The site considered here, on a DUF1499 domain-containing protein from Myxococcia, presents a mixed chemical problem. Nonpolar side chains from a helix and neighbouring strands lie among glutamates and lysines, so a binder must cover a greasy surface while accommodating charged groups that are otherwise solvated by water. The binder is a 117-residue nanobody, and both chains are numbered sequentially rather than by an antibody convention. Nothing is measured in a laboratory: every structure and every effect is a computed prediction.

Target sequence: MTTSSCTTASDSARSKPIPKLLPCSDSPNCVSSDSPPGSHFVAPLVIEGSPKVAWATLVEKVSKWPRTEIVSEGKDALSLECRSSFFRFVDDVQVQLRASEGVIAVRSASRVGYTDFGVNRSRVEELRSELQKAGVVR

Starting nanobody: DVQLVESGGGVVQPGGSLRLSCVASGYTGSFLFMGWYRQAPGKEREKVAHIFLSGSTDYADSAKGRFTISRDESKNTVYLQMNSLRPEDTAAYYCRARFFGSIESYWGQGTLVTVSS

Modelled complex:
């Protein structure tokens, strides 16, 4: 009757403190693995092997990106600012470990402007490639 | 309760060397990373170096070739060897640590480095 709902709600409540990825605006300068299918969608990073190892590897890779700073932290989550040296643009990157789903969720978006010339999608796909070469995502 | 305690700061002449230490206590898990940051008077805090769980390292351009970050794998201890020091290296140096499963980085109280002739 009601007891199974309580169990489900309890599991949901424990998983909800992790910040959700911000939705994309209409501008074509944002991609997110939480976006519905379409021009804003990018596949999540599908973990191969240990989630802890995949997360640690991702944190190392993004920390070494040029002109990139970790600006916000949460449990199993990071927000980064990536600055262009040429146009002084700032792009925001969010990554979130979702170990129970076997993925790392990712969003990359420009703060200003309309078009990003594919930069945000390219950033995510380059990260995927680096993690694939490291053997921690497929 | 996690605490980071820095030591090794002091006054040194240009061209000199110092070794900073940072001991993390109150946590028994693994680092995701540890590192050193610095803040000179009137400036924003900036990264100097990181060391990651893998043992890989990363350096700010201003530190490359002169500073070396390392860790003692038997302890939660990180070092910064600073060689060929310059007056522009004068700053408060802060240790930072991020542990797997933590909700935030931890910071030390800082150790002052003064490079002057």
């Amino acid at each position: 009757m009601t007891t199974s709902s309580c169990t489900t709600a309890s599991d949901s409540a424990r998983s909800k403190p992790i910040p959700k990825l911000l939705p994309c605006s209409d501008s074509p300068n944002c991609v997110s693995s939480d976006s519905p299918p379409g021009s804003h969608f990018v596949a999540p990073l599908v973990i191969e092997g240990s989630p802890k190892v995949a997360w640690a590897t991702l944190v190392e890779k993004v920390s070494k990106w040029p002109r990139t700073e970790i600006v916000s932290e949460g449990k199993d989550a990071l927000s980064l600012e990536c600055r262009s040296s040429f146009f002084r643009f700032v792009d925001d990157v969010q990554v979130q470990l979702r170990a129970s789903e076997g993925v790392i969720a990712v969003r990359s978006a420009s703060r200003v402007g309309y078009t990003d010339f594919g930069v945000n999608r390219s950033r995510v796909e380059e990260l995927r490639s680096e993690l694939q070469k490291a053997g921690v995502v497929r | 309760d996690v605490q980071l305690v820095e030591s090794g700061g002091g006054v040194v002449q240009p061209g000199g060397s110092l070794r900073l230490s940072c001991v993390a206590s109150g946590y028994t898990g693994s680092f995701l990373f540890m590192g050193w940051y610095r803040q000179a008077p009137g400036k924003e805090r900036e990264k100097v170096a990181h060391i990651f769980l893998s043992g890989s390292t990363d350096y700010a351009d201003s530190a490359k070739g002169r500073f070396t970050i390392s860790r003692d794998e038997s302890k939660n201890t990180v070092y910064l060897q600073m060689n060929s020091l310059r007056p522009e290296d004068t700053a408060a140096y802060y240790c930072r640590a991020r542990f797997f499963g933590s909700i935030e980085s931890y910071w030390g109280q800082g150790t002052l480095v003064t490079v002057s002739s």

In the starting model, Leu32 of the binder's CDR1 rests on target Trp55 and Ala56, and its neighbour Phe33 on target Val59 and Ile70. CDR2 meets the target helix at Glu60, Ser63 and Lys64. In CDR3, Phe100 lies against target Lys52 and Trp55, while Arg96, Arg98 and Ser105 converge on target Glu73. All mutations are in the binder, and each variant is built from the running best and compared with it.

R96K + S105K is predicted to render the binder far less potent at binding the target. Binder Arg96 forms a salt bridge with target Glu73, whereas Lys96 finds no stable partner. Binder Ser105 hydrogen-bonds to that glutamate through both backbone and side chain, whereas Lys105 only leans against it. Placing lysines near a carboxylate evidently does not ensure ion pairing, although this variant cannot divide the loss between its mutations. The starting design remains the running best.

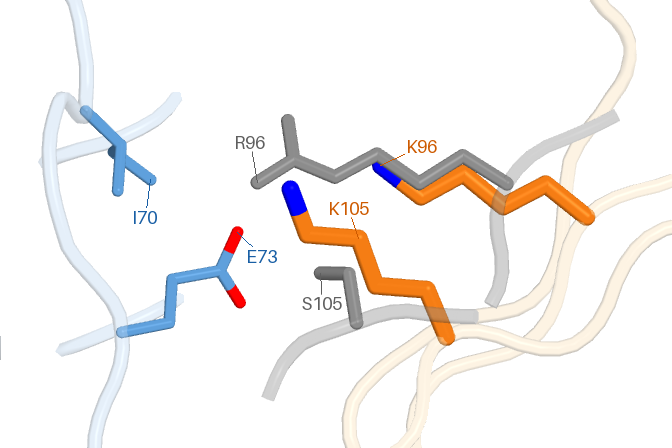
R96K + S105K near target Ile70 and Glu73, with old side chains in gray, new ones in orange and target residues in blue. Each close-up shows one of several predicted models, with close polar atoms joined by dashes; the text goes by what most predictions agree on, which may be fewer bonds.

When S105N is introduced into the running best, predicted binding is greatly weakened. The original serine hydrogen-bonds to target Glu73, but with asparagine the nanobody cannot be placed reliably on the target. Asparagine is also a capable hydrogen-bond donor, so its greater size or different geometry is a likelier problem than its polarity. Serine is kept.

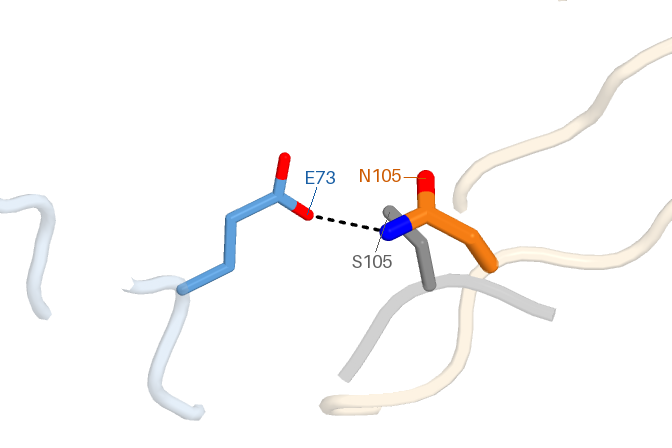
S105N beside target Glu73.

The model suggests that R98W leaves affinity for the target higher than before. In CDR3, Arg98 lies against target Glu73, forms a salt bridge with it and hydrogen-bonds to the backbone of target Gly74. Tryptophan gives up these polar bonds and spreads over target Trp55, Val59, Glu73, Ala77 and Leu78. Nearby, binder Ser105 settles against Glu73, and binder Phe33 loses contact with Val59. Burying a broad indole between helix and strand probably repays more than an ion pair that must compete with water. R98W is carried forward.

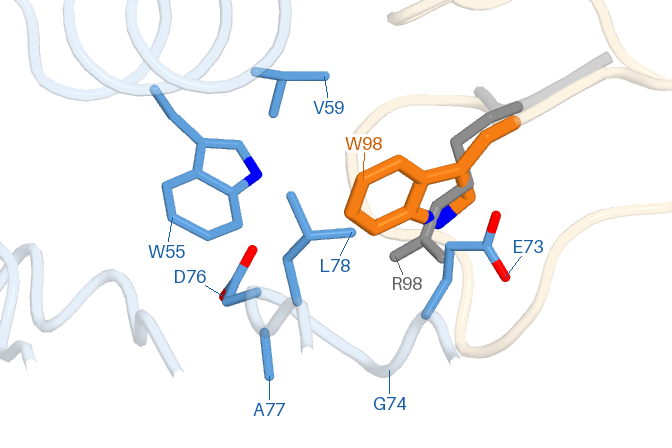
R98W among target Trp55, Val59, Glu73, Gly74, Asp76, Ala77 and Leu78.

Carrying G101L + E104K, the binder forms a modelled interaction that roughly matches that of the running best. Gly101 of CDR3 only grazes the target loop at Lys75 and Asp76, and leucine only grazes Lys75. Binder position 104 stays at the fringe of target Glu73 with either charge, which may be why the reversal brings no evident benefit. Binder Leu32 gains a contact with target Val59, but neither mutation is retained.

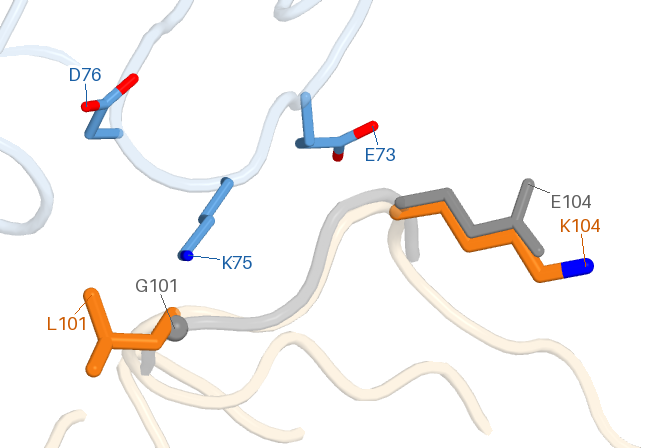
G101L + E104K with target Glu73, Lys75 and Asp76.

Versus the running best, D58T is predicted to bind worse. At this CDR2 position, both aspartate and threonine lie against target Lys64, so the contacts do not explain the difference. One possibility is that threonine forfeits attraction to the lysine's charge while being too short to offer much nonpolar surface in return. The mutation is discarded.

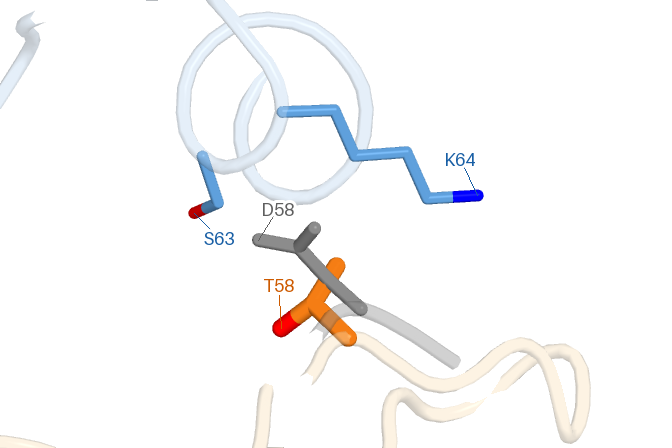
D58T next to target Ser63 and Lys64.

For computed binding to the target, S30R + S102T is strongly detrimental. In the running best, Ser30 of CDR1 hydrogen-bonds to target Lys52, and Ser102 of CDR3 skims target Gly74 and Lys75. The variant has no dependable binding geometry from which to read new contacts. Arginine could repel Lys52, or the branched threonine could disturb CDR3, but the two effects are not separated. Both serines stay.

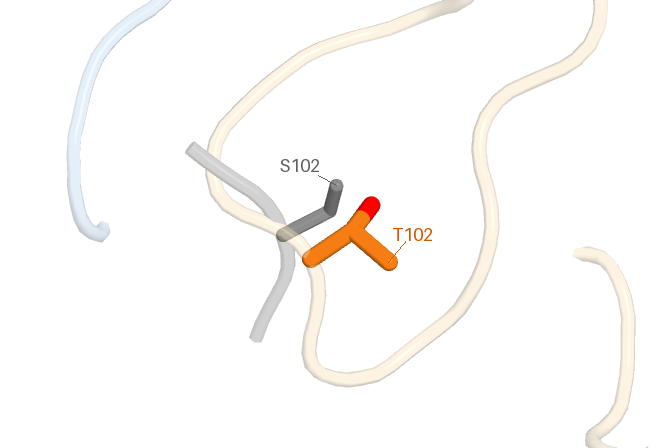
S102T, with no target residue near enough to be drawn.

F33L + F52M is expected to make the binder much less potent at binding the target. Binder Phe33 contacts target Ile70, and binder Phe52 covers Glu60, Ser63 and Lys64 on the target helix. With both rings replaced, the model no longer settles on a convincing complex. Flat aromatic faces may cover these surfaces better than aliphatic chains do, though either mutation could account for most of the loss. The pair is dropped.

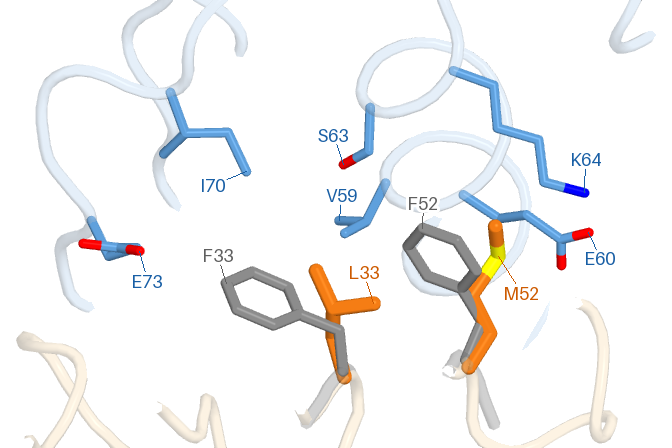
F33L + F52M laid onto the earlier design's pose, with target Val59, Glu60, Ser63, Lys64, Ile70 and Glu73.

When F33Y + D58L is introduced, predicted binding to the target is improved. Binder position 33 exchanges its contact with target Ile70 for a hydrogen bond to target Glu73, as the added hydroxyl of tyrosine permits. Binder Leu58 reaches target Ser63 as well as Lys64, plausibly using the hydrocarbon stem of the lysine as a nonpolar surface. Elsewhere, binder Leu53 gains contact with target Ala56, and binder Trp98 loses target Ala77. Neither mutation can be credited alone, and both enter the running best.

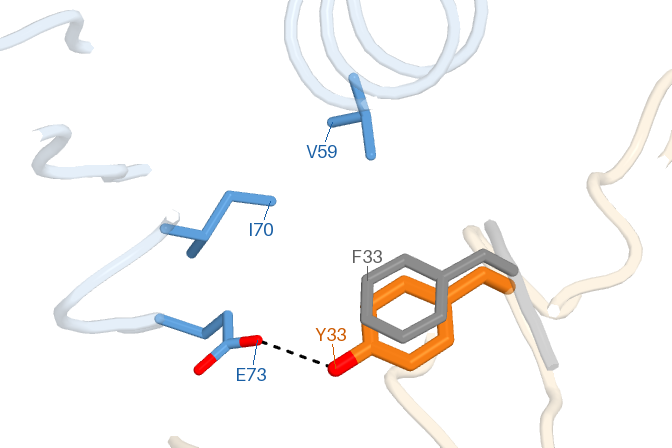
F33Y with target Val59, Ile70 and Glu73.

According to the model, S105R leaves affinity far lower than before. Like the serine it replaces, Arg105 of CDR3 lies against target Glu73, and it even adds a salt bridge. However, the backbone hydrogen bond from binder Gly101 to target Lys75 disappears. Together with the lysine and asparagine variants, this suggests that a larger side chain at position 105 unsettles CDR3 at a cost that charge pairing cannot repay. The running best is unchanged.

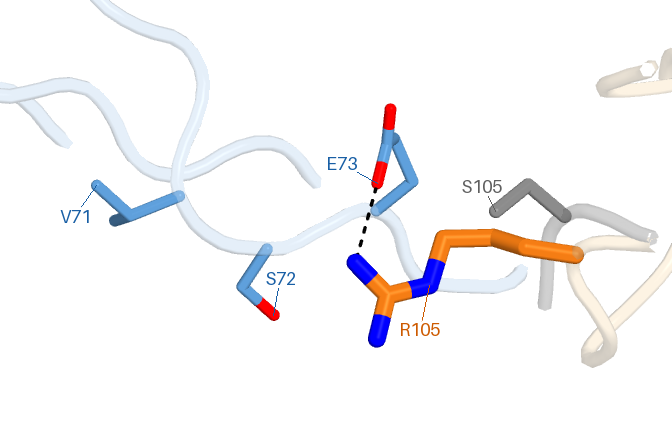
S105R alongside target Val71, Ser72 and Glu73.

Carrying L32F + S102M, the binder forms a predicted interaction much weaker than that of the running best. Binder Leu32 fits against target Trp55 and Ala56, and binder Ser102 lies at the edge of target Gly74 and Lys75. Once both are enlarged, no trustworthy placement emerges. Crowding at the helix or distortion of CDR3 would each be a reasonable cause, and neither mutation is kept.

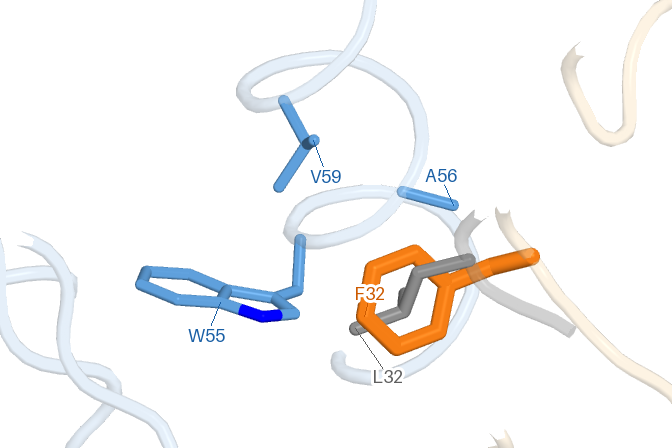
L32F facing target Trp55, Ala56 and Val59.

Versus the running best, I103P + S105A binds better in the model. Binder Ile103 rests on target Lys75, whereas proline only brushes target Glu73, Gly74 and Lys75. Binder Ala105 preserves the serine's contact with Glu73, showing that a hydroxyl is not required there, and binder Trp98 regains target Ala77. The mutated residues add no firm contacts that explain the gain. Proline may restrict CDR3 to a suitable shape, and alanine may fit a tight space, but their contributions are not isolated. Both are carried forward.

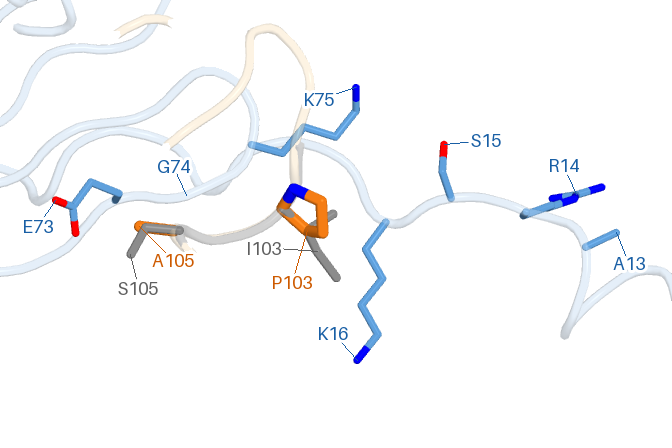
I103P + S105A with target Ala13, Arg14, Ser15, Lys16, Glu73, Gly74 and Lys75.

For predicted binding, S56G + T57V is essentially neutral. Ser56 of CDR2 hydrogen-bonds to target Glu60 and Lys64, while glycine retains only a faint contact with Glu60. Binder position 57, previously just within reach of Lys64, now bonds to it through the backbone. Either the new bond offsets those lost, or these bonds contribute little. The variant is not adopted.

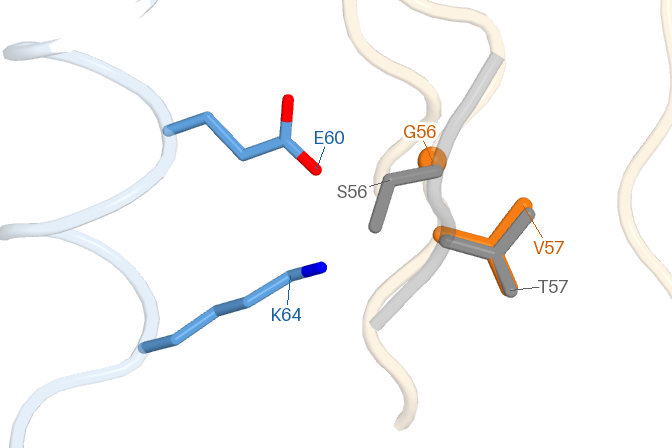
S56G + T57V near target Glu60 and Lys64.

G101I + P103A renders the modelled binder less potent at binding the target. Both CDR3 positions remain peripheral: Ile101 grazes target Lys75, where glycine also approached Asp76, and Ala103 keeps the light contacts of proline. The clearer losses occur elsewhere, in the backbone-to-backbone hydrogen bond between binder Ser102 and target Lys75 and in the packing of binder Ser30 against target Lys52. Glycine and proline both have unusual backbone preferences, so an altered loop shape is a plausible cause. The earlier tolerance of leucine at position 101 points tentatively to the loss of proline. Both mutations are set aside.

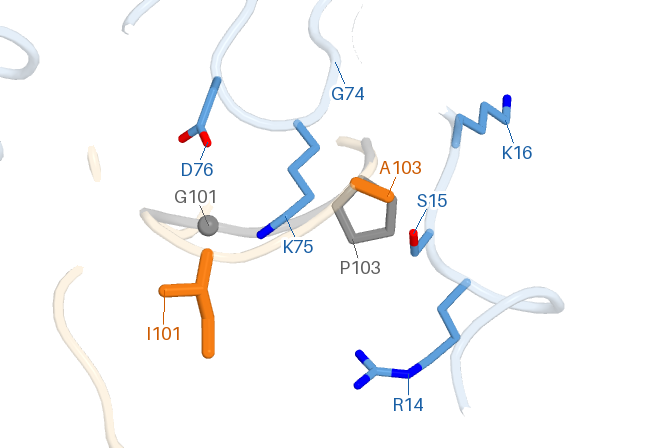
G101I + P103A with target Arg14, Ser15, Lys16, Gly74, Lys75 and Asp76.

When S56G is introduced alone, computed binding is left essentially unchanged. The hydrogen bonds from binder Ser56 to target Glu60 and Lys64 again give way to a marginal contact with Glu60, this time without T57V to compensate. These bonds therefore appear dispensable, perhaps because water serves the charged groups about as well. The running best keeps Ser56.

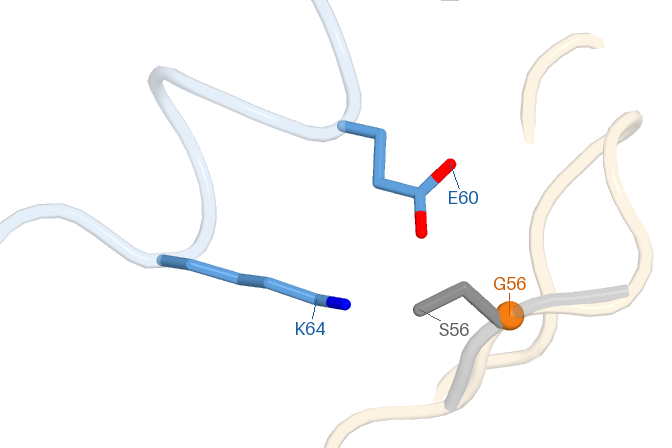
S56G beside target Glu60 and Lys64.

The model indicates that F52L + S102G leaves affinity much lower than before. Binder Phe52 spans target Glu60, Ser63 and Lys64, whereas leucine reaches only Glu60. Binder Gly102 lacks the serine's main-chain hydrogen bond with target Lys75 and merely skirts that residue and Gly74, possibly because the loop is more flexible. Binder Tyr33 gains packing against target Glu73, while binder Ser30 loses its packing against target Lys52. Reduced coverage of the helix and a looser CDR3 may both contribute, and the pair is rejected.

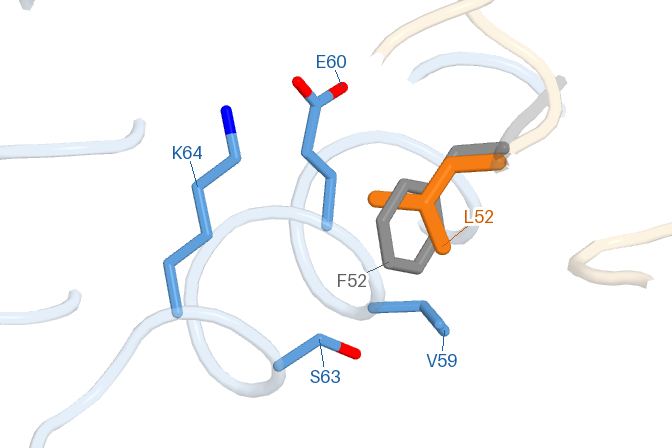
F52L with target Val59, Glu60, Ser63 and Lys64.

Carrying R96H, the binder forms an interaction predicted to be about as strong as that of the running best. The salt bridge from Arg96 of CDR3 to target Glu73 is replaced by a glancing histidine contact. Binder Tyr33 gains contacts with target Val59 and Ile70, and binder Ser30 no longer presses on target Lys52. The ion pair thus seems replaceable in this setting, perhaps with help from the tyrosine. This also hints that S105K mattered more in R96K + S105K, although the backgrounds differ. Arg96 is retained.

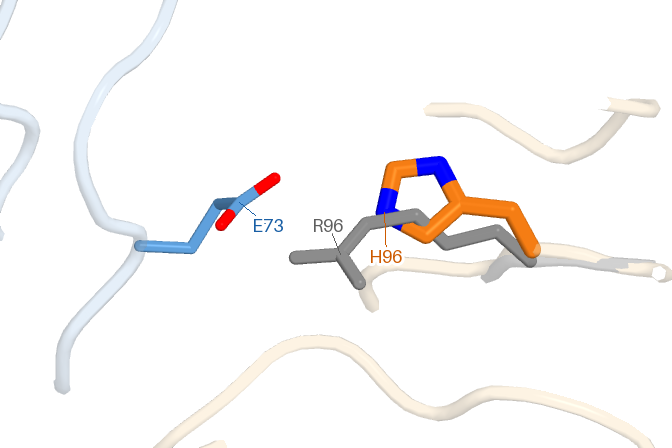
R96H next to target Glu73.

The best design overall carries F33Y + D58L + R98W + I103P + S105A. Its interface is modelled with confidence, and it is predicted to bind far better than the starting nanobody.

Final sequence: DVQLVESGGGVVQPGGSLRLSCVASGYTGSFLYMGWYRQAPGKEREKVAHIFLSGSTLYADSAKGRFTISRDESKNTVYLQMNSLRPEDTAAYYCRAWFFGSPEAYWGQGTLVTVSS

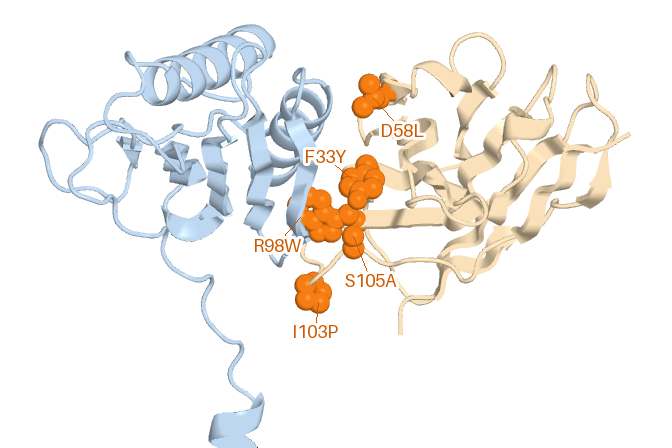
The whole final complex, with the target in pale blue, the binder in pale orange and the side chains that differ from the start as orange spheres.

For this target, the predictions favor an aromatic and nonpolar core over added charge. The clearest preference is for tryptophan at binder position 98, covering the target patch around Trp55, Val59 and Leu78. Binder Leu32 and Phe100 also meet Trp55, although Phe100 is never varied. Along the target helix from Glu60 to Lys64, the favored binder residues are Phe52 and Leu58, while binder Tyr33 supplies a hydrogen bond to target Glu73. CDR3 fares best with a small alanine or serine at 105, proline at 103 and serine at 102, whose backbone pairs with target Lys75. The preferences for binder Leu32, Tyr33, Phe52, Leu58, Ser102 and Pro103 rest on paired mutations and are correspondingly less certain.

The predictions disfavor larger side chains at binder position 105, even one that forms a salt bridge, and threonine at 58. More tentatively, they disfavor removing the rings at 33 and 52, enlarging Leu32, or replacing Ser30 or Ser102. The polar bonds of binder Ser56 and Arg96 can each be given up at little predicted cost, so the priorities are to cover the target's nonpolar patch and keep the binder compact where position 105 meets target Glu73.